Side-chain changes in a minibinder against an invasion associated locus B family protein

The target was an invasion associated locus B family protein from Methylocystis parvus.

Target sequence: MKGVVFATAIAVLSFASANAKTVWSVERVPMIEARPSEPESDADLRAICFDGHVAVRIGGAIGVGKGNGEPVSVKIEGDGKSAKVQGVSKTTPDVEMTGGTELVTDLPLDSPAAEILFSGKVVKIVTPDQKTHTLFDADSSGAAKKFLKQCKG

Starting binder sequence: MLSDEELEERIKAIVKFAYSAKDIVMIGKNPELIEKAVEEIIELAKKFGIYSDKIPEIVVNYLISKAAQ

Backbone model:
């Protein structure tokens, strides 16, 4: 029996390992957040909309780039679609790191990337090192729809 | 024109957008980091169409309160 099979059984496994859960929340402003349910985890999505755009911070619990303000590009996949997202890698704050690194950018609200991020579906991310992670699980709470409605306003 | 409560709610949300929960605690323990955060939140608020002379006080009070938890 191999790890793969074990996982199969494994199959079994498989996603026992999918124990990670995403907590979604939205505040009036609007501001939306999706983060792992584990206590004290960083968010993998934080976003605020403005003027037909959305300011996003992506992958803070996973880690995207070195956090030095350098350009980074990732691919996101969800709802049967994919899109590249380009931005800069930052930590918050710049002076002392206690959180992860994340991609920071602004997207048009009607862009393919924003459509995927706020689809309410599971979204995966391919980070610059070509590894694939689950960015967040599907949003059963309706937070993404509420956020988009508030953005249109 | 925003009420004081509405302004506070919006500024607190912008702080949560800008910084992770862990970073908020670390910033609130260091006066120099608080000052830098105030400057950064003012600029973000402007980007989001929010202008108020009360923003610095709101940011400082929020950060200090979070660090005390």
């Amino acid at each position: 029996m191999k790890g793969v099979v074990f996982a199969t059984a494994i199959a079994v496994l498989s996603f026992a390992s999918a124990n990670a859960k995403t907590v979604w929340s939205v505040e009036r402003v609007p501001m939306i957040e999706a983060r792992p349910s584990e206590p004290e985890s960083d968010a993998d999505l934080r976003a605020i909309c403005f003027d037909g755009h959305v300011a996003v911070r992506i992958g803070g619990a996973i880690g995207v780039g070195k956090g030095n303000g350098e350009p980074v590009s990732v691919k996101i996949e969800g709802d049967g679609k994919s899109a590249k997202v380009q931005g800069v890698s930052k930590t918050t704050p710049d002076v002392e790191m206690t959180g992860g690194t994340e991609l920071v950018t602004d997207l048009p609200l009607d862009s393919p990337a924003a459509e995927i991020l706020f689809s309410g579906k599971v979204v995966k991310i391919v980070t610059p090192d070509q590894k694939t992670h689950t960015l967040f699980d599907a949003d059963s709470s309706g937070a993404a729809k509420k956020f988009l409605k508030q953005c249109k306003g | 024109m925003l009420s004081d409560e509405e302004l506070e709610e919006r500024i607190k949300a912008i702080v949560k957008f800008a910084y992770s929960a862990k970073d908020i605690v670390m910033i609130g323990k260091n006066p120099e980091l608080i000052e830098k955060a105030v400057e950064e939140i003012i600029e973000l608020a402007k980007k989001f169409g929010i202008y108020s002379d009360k923003i610095p006080e709101i940011v400082v009070n929020y950060l200090i309160s979070k660090a005390a938890q």

All structures were computed, and every effect on binding was judged from a model's assessment of the interface, not from measurement.

Design 1 made three changes to the binder: Lys16→Tyr, Asp23→Ala and Lys47→Tyr. The lysines had formed salt bridges with target Glu27 and Asp106, respectively, and Asp23 had hydrogen-bonded to target Thr92. Predicted binding was much weaker than for the starting design, and the binder could not be placed reliably. Removing these polar interactions together may have been responsible.

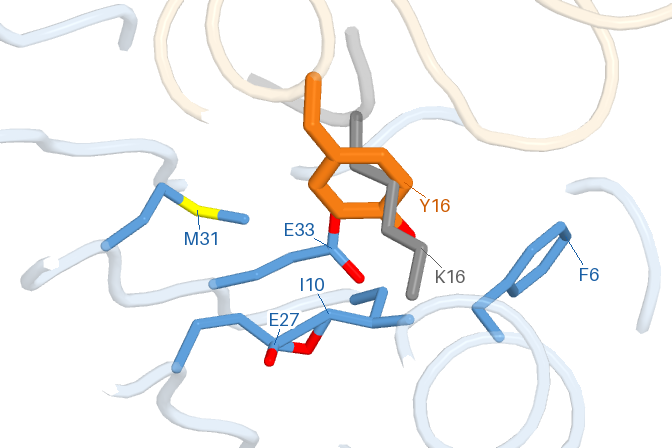
Lys16→Tyr near target Glu27 and Met31, with the old side chain gray, the new one orange and target residues blue. Dashes in these pictures mark polar contacts in a single prediction; the text counts only contacts that most of the models share.

Design 2 returned to the starting sequence with Ala13→Leu and Ala18→Ile in the first helix. Ala13 had rested against target Val29, while Ala18 had grazed target Arg46, Arg57 and Thr92. The modelled interface deteriorated sharply, leaving no dependable pose. One or both sites may have lacked room for a branched side chain.

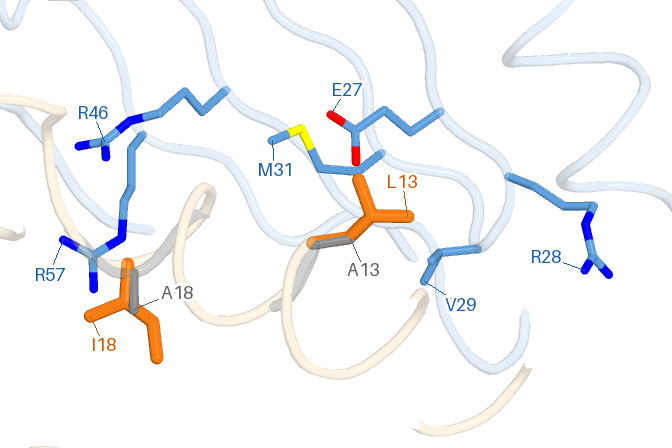
Ala13→Leu and Ala18→Ile, overlaid on the starting pose, near target Val29, Arg46 and Arg57.

Design 3 paired Lys16→Glu, at the salt bridge to target Glu27, with Phe17→Leu. The Phe17 ring had lain against target Arg46, Ala47, Ile48, Ala55 and Arg57. The predicted effect was strongly negative, and the binder's position became uncertain. Glutamate would be expected to repel Glu27, and leucine to cover less of the ring's site, but the two effects could not be separated.

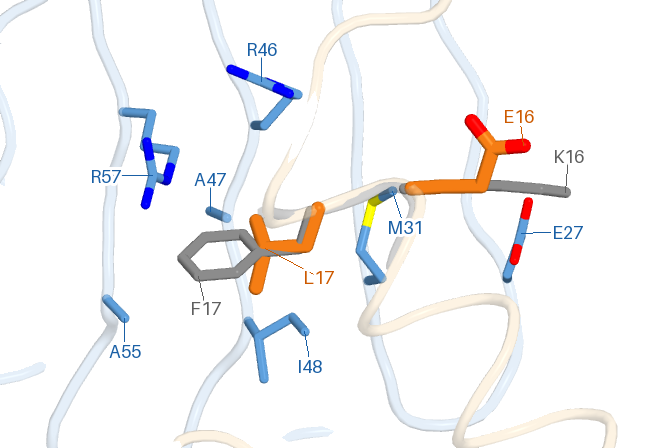
Lys16→Glu and Phe17→Leu, overlaid on the starting pose, near target Glu27, Arg46 and Ile48.

In design 4, Ala13→Tyr was combined with Leu33→Met in the third helix. The original residues had touched target Val29 and Val95, respectively. The pair was predicted to destabilize the complex severely, and no reliable arrangement emerged. Since leucine to methionine is a mild substitution, crowding at position 13 was the likelier cause, consistent with design 2.

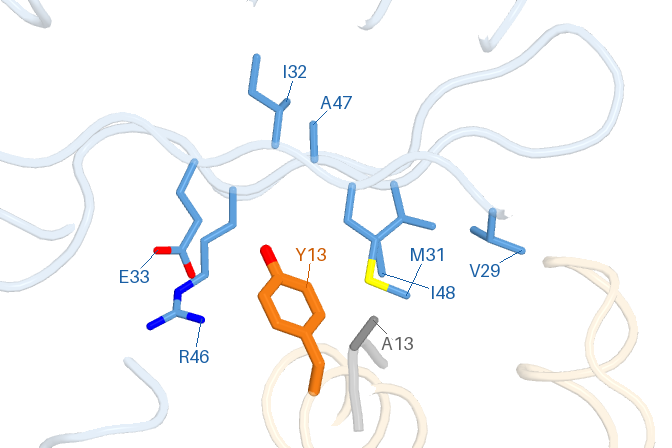
Ala13→Tyr beside target Val29, Met31 and Ile48.

Design 5 carried Phe17→Ile, at the site around target Arg46 and Ile48, and Ile27→Val, which shortened a binder side chain that had touched target Pro93. Predicted binding fell far below that of the starting design, with no well-defined pose. A β-branched side chain probably substituted poorly for a flat ring, although Val27 may have contributed.

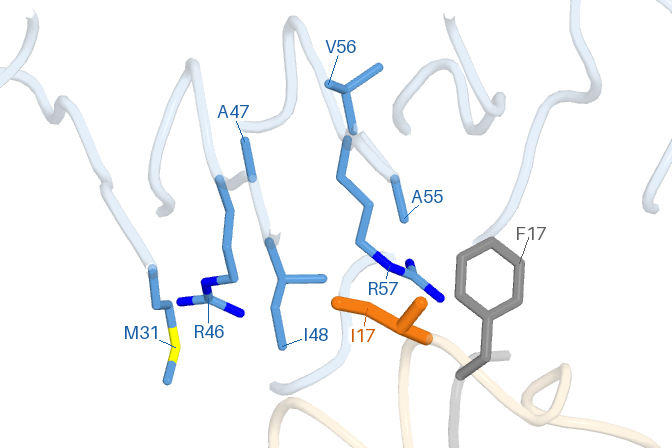
Phe17→Ile among target Arg46, Ile48, Ala55 and Arg57.

Design 6 introduced Glu9→Leu, Met26→Phe and Phe48→Leu. Glu9 had formed a salt bridge with target Arg28, Met26 had touched target Thr98, and Phe48 had covered target Ile48, Phe50 and Ala55. Predicted binding was essentially unchanged, and the changes were not kept. Leu9 made no lasting contact, Phe26 met target Asp94, and Leu48 lay against target Val29 and Ile48. Elsewhere, the binder's Ala18 backbone gained a hydrogen bond to target Arg57, while Ala13, Tyr19 and Lys47 lost contacts. Gains and losses may have cancelled, and the Arg28 salt bridge appeared dispensable.

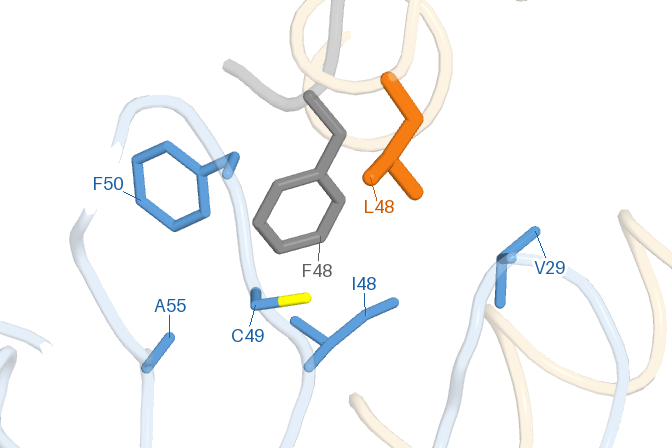
Phe48→Leu near target Val29, Ile48 and Phe50.

Design 7 combined Phe17→Ala, Lys22→Glu and Ile34→Glu. Phe17 had occupied the site by target Arg46 and Ile48, Lys22 had brushed target Glu40, Asp42 and Thr98, and Ile34 had made no regular contact. These changes were predicted to impair binding greatly and gave no credible pose. Alanine probably left the ring's site empty, and Glu22 would have brought negative charge toward acidic target residues.

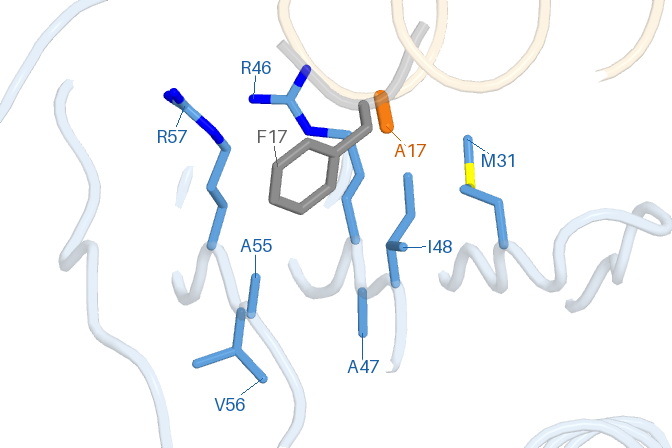
Phe17→Ala, overlaid on the starting pose, near target Arg46, Ile48 and Arg57.

Design 8 contained Glu9→Ala, Tyr19→Leu and Phe48→His. Glu9 had paired with target Arg28, Tyr19 had touched target Pro93, and Phe48 had covered the nonpolar patch of target Ile48, Phe50 and Ala55. The modelled interface deteriorated markedly, and the binder's placement was unresolved. Because design 6 had tolerated the loss of Glu9, suspicion fell on Leu19 or on the more polar histidine facing that patch.

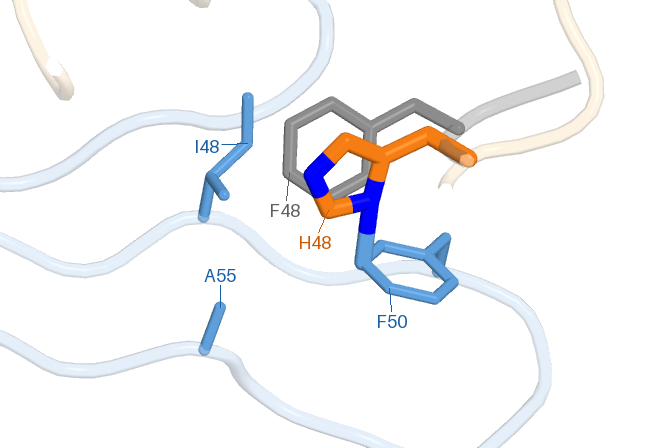
Phe48→His opposite target Ile48, Phe50 and Ala55.

In design 9, Lys16→Gln was joined by Ser20→Glu in the loop after the first helix. Lys16 had paired with target Glu27, and Ser20 had lightly touched target Asp42, Arg46 and Thr92. The predicted effect was negative, again without a trustworthy pose. Neutral glutamine could not preserve the salt bridge, and Glu20 may have been repelled by Asp42.

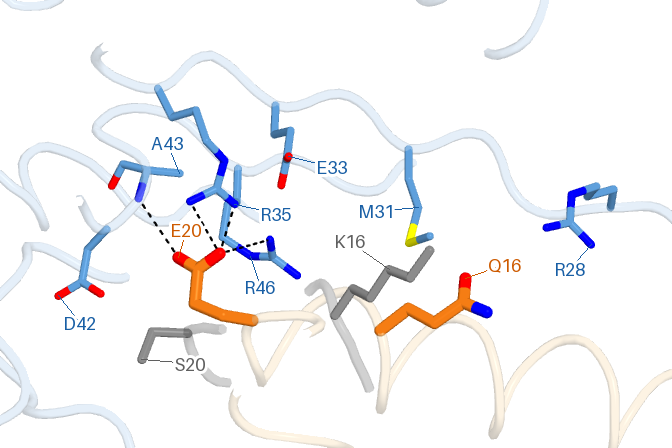
Lys16→Gln and Ser20→Glu near target Met31, Asp42 and Arg46.

Design 10 coupled Phe17→Tyr, in the site lined by target Arg46, Ile48 and Arg57, with Ser20→Gly at the edge of the interface. The modelled interface improved, and this replaced the starting sequence as the best design so far. Tyr17 retained the ring's packing and also reached target Met31 and Val56, while Gly20 only skimmed target Arg46. Backbone hydrogen bonds from position 17 to target Arg57 and from Tyr19 to target Arg46 disappeared. Broader aromatic packing could explain the gain, but so could a more accommodating loop at glycine.

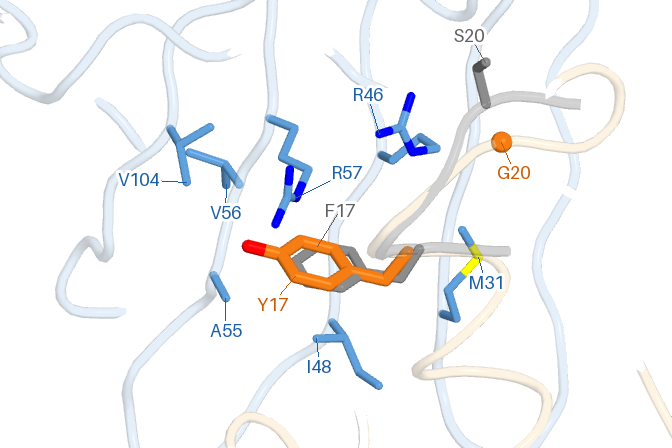
Phe17→Tyr and Ser20→Gly near target Met31, Arg46, Val56 and Arg57.

Design 11 added Glu39→Lys and Ser65→Glu to design 10, in the third and fourth helices, where neither residue had engaged the target. The predicted effect was neutral, and neither change was retained. The new side chains also stayed off the interface, which probably made their charges unimportant.

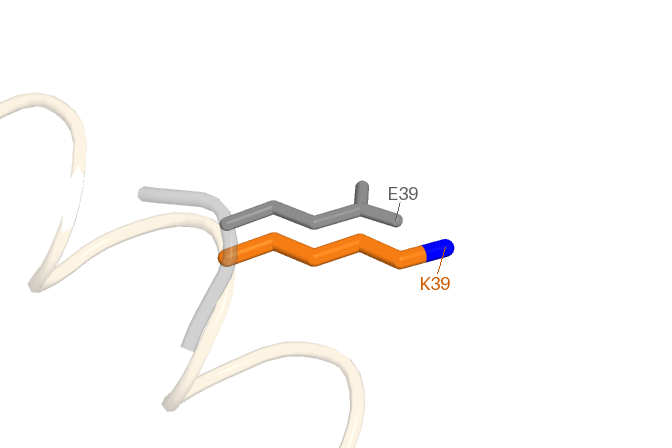
Glu39→Lys, with no target residue close enough to be drawn.

Design 12 applied Glu9→Val, Tyr19→Leu and Lys36→His to design 10. There, Glu9 and Lys36 had formed salt bridges with target Arg28 and Asp94, respectively, and Tyr19 had grazed target Arg46 and Thr92. Predicted binding was weaker. Val9 only brushed target Val29, Leu19 settled against target Pro93, and His36 made no persistent contact. A new hydrogen bond from binder Asp23 to the backbone of target Asp94 apparently did not offset the lost salt bridges. Leu19, shared with design 8, may also have been unfavorable.

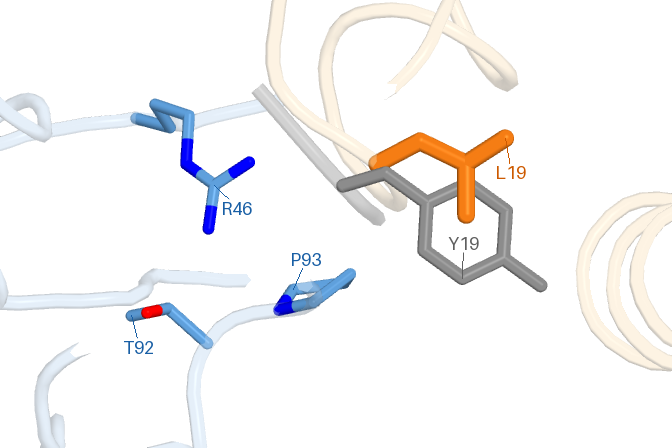
Tyr19→Leu near target Arg46, Thr92 and Pro93.

Design 13, also built on design 10, carried Lys16→Arg and Asp23→Gly. Lys16 had paired with target Glu27, while Asp23, in the second helix, had touched target Thr92 and lain close to the like-charged target Asp42. The changes were predicted to stabilize the complex, giving a new best design so far. Arg16 kept the salt bridge and the backbone hydrogen bond to target Arg46, and Gly23 just reached target Pro93. Binder Lys22 now packed against target Glu40 and hydrogen-bonded to its backbone, and Met26 gained contact with Pro93, although Arg10 drew away from target Val29. Relief of charge repulsion may have let the second helix settle, but arginine's contribution was not isolated.

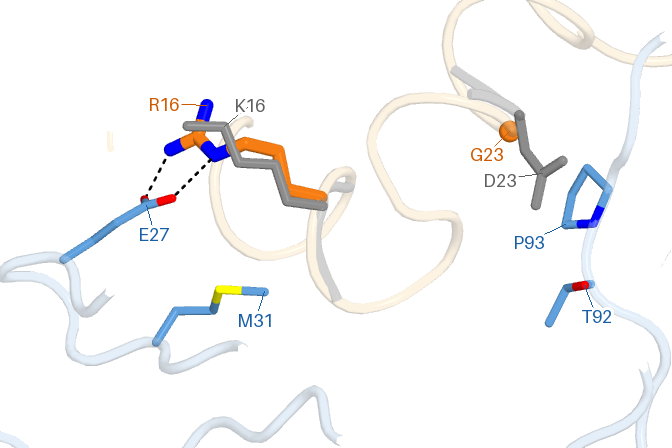
Lys16→Arg and Asp23→Gly near target Glu27, Met31, Thr92 and Pro93.

Design 14 modified design 13 with Arg10→Gln, Met26→Ala and Lys47→Glu. Arg10 had skimmed target Val29, Met26 had lain across target Pro93, Asp94 and Val95, and Lys47 had packed against target Phe50 while pairing with target Asp106. The predicted effect was strongly negative. Gln10 rested on Val29, but Ala26 and Glu47 kept only faint contacts. The charge reversal at position 47 was a plausible cause, since it exchanged attraction to Asp106 for likely repulsion.

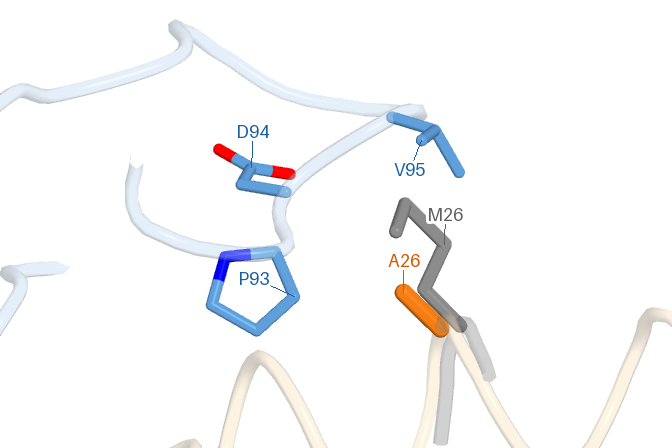
Met26→Ala beside target Pro93, Asp94 and Val95.

Design 15 made the changes Arg10→Asn, Ile14→Tyr and Met26→Ala in design 13. Arg10 and Ile14 had only grazed target Val29 and Ile48, respectively, whereas Met26 had packed against the target's Pro93 loop. Predicted binding was stronger, and this became the best design so far. Asn10 packed against Val29, Tyr14 against Ile48, and Arg16 against target Met31, while Ala26 and Tyr19 lost their hold on the loop. Closer packing of the first helix on the target's strands probably outweighed those losses. The presence of Ala26 here also pointed toward Glu47, or possibly Gln10, as the liability in design 14.

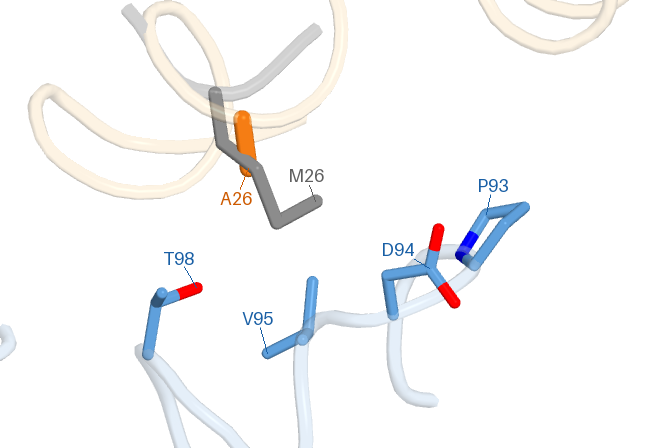
Met26→Ala near target Pro93, Asp94, Val95 and Thr98.

Design 16 added Val60→Thr and Lys66→Glu to design 15, at fourth-helix positions that had made no steady contact with the target. The modelled interface was about as good as before, and the changes were set aside. Neither replacement formed a lasting contact, which probably explained the indifference to polarity and charge.

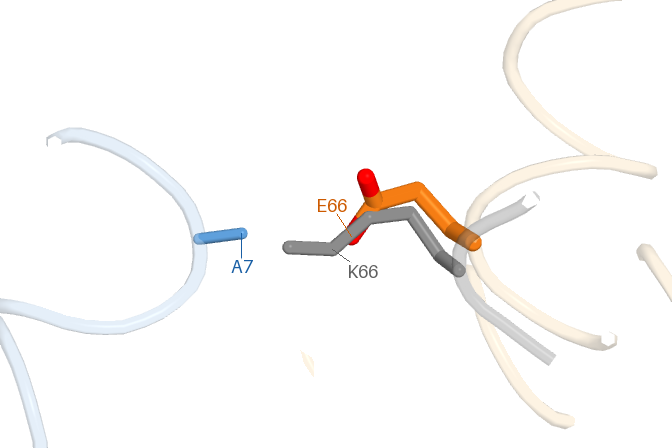
Lys66→Glu with target Ala7 nearby.

Design 17 tested Ile50→Val, in a binder loop, together with Ser65→Glu. Both positions had been clear of the target in design 15. Predicted binding held level, so design 15 remained the reference. Val50 and Glu65 likewise stayed out of contact, and the loop appeared to tolerate a slightly smaller side chain.

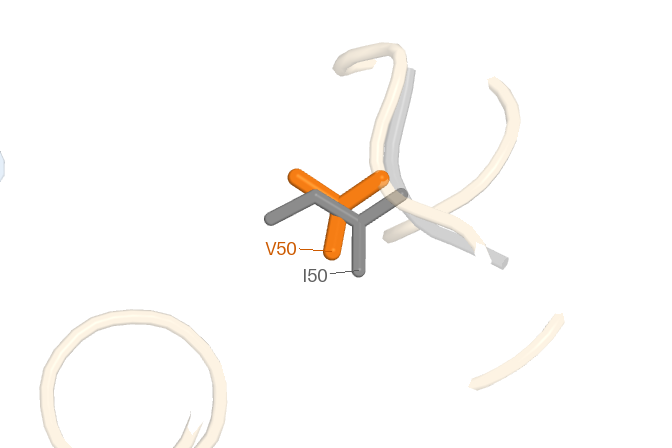
Ile50→Val, with no target residue within drawing range.

Design 18 placed Ile42→Val and Glu43→Lys in the third helix, replacing binder residues that had not engaged the target. The pair was predicted to have little effect on binding and was not carried forward. Neither new residue reached the target. Binder Tyr19 regained contact with target Pro93, evidently to little benefit.

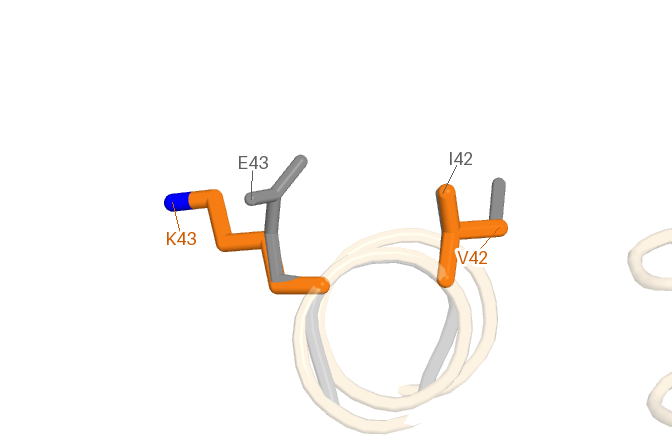
Ile42→Val and Glu43→Lys, shown without nearby target residues.

Design 19 brought together Glu39→Lys, Ile42→Val and Lys66→Glu, all at positions outside the interface of design 15. The modelled interface neither improved nor deteriorated appreciably, and the changes were dropped. All three residues remained free of steady target contacts, consistent with their earlier neutral results.

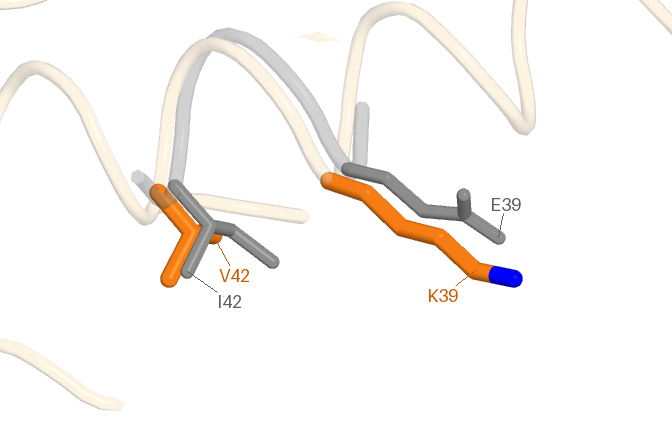
Glu39→Lys and Ile42→Val, with no target residue near enough to show.

Design 15 was the best overall, with a confidently modelled interface and much stronger predicted binding than the starting design. It carried Arg10→Asn, Ile14→Tyr, Lys16→Arg, Phe17→Tyr, Ser20→Gly, Asp23→Gly and Met26→Ala.

Final binder sequence: MLSDEELEENIKAYVRYAYGAKGIVAIGKNPELIEKAVEEIIELAKKFGIYSDKIPEIVVNYLISKAAQ

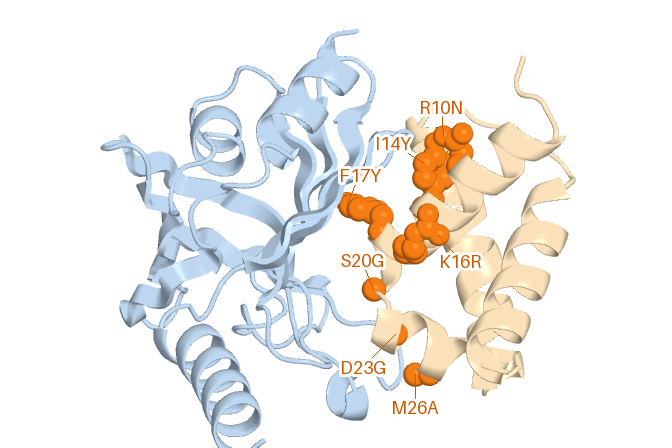
The final complex, with the target pale blue, the binder pale orange and side chains that differ from the start as orange spheres.

For this target, the predictions favored an interface centered on the binder's first helix, with an aromatic ring at position 17 against target Met31, Arg46, Ala47, Ile48, Ala55 and Arg57. Around it, they favored a small alanine at 13 and asparagine at 10 beside target Val29, tyrosine at 14 on target Ile48, and alanine at 18, whose backbone hydrogen-bonded to target Arg57. Position 48 suited a hydrophobic side chain, phenylalanine or leucine, near target Ile48. Positive residues at 16, 22 and 47 complemented target Glu27, Asp42 and Asp106, respectively, and glycine at 20 and 23 accompanied predicted gains. Contact from position 26 and the salt bridge from Glu9 appeared optional, and changes away from the interface made little difference.

Because changes were always made in groups, individual roles remained inferences. With that limit, the predictions argued against aliphatic residues at 17, bulk at 13, leucine at 19, histidine at 48, loss of positive charge at 16 or 47, and acidic side chains near target Glu40 and Asp42.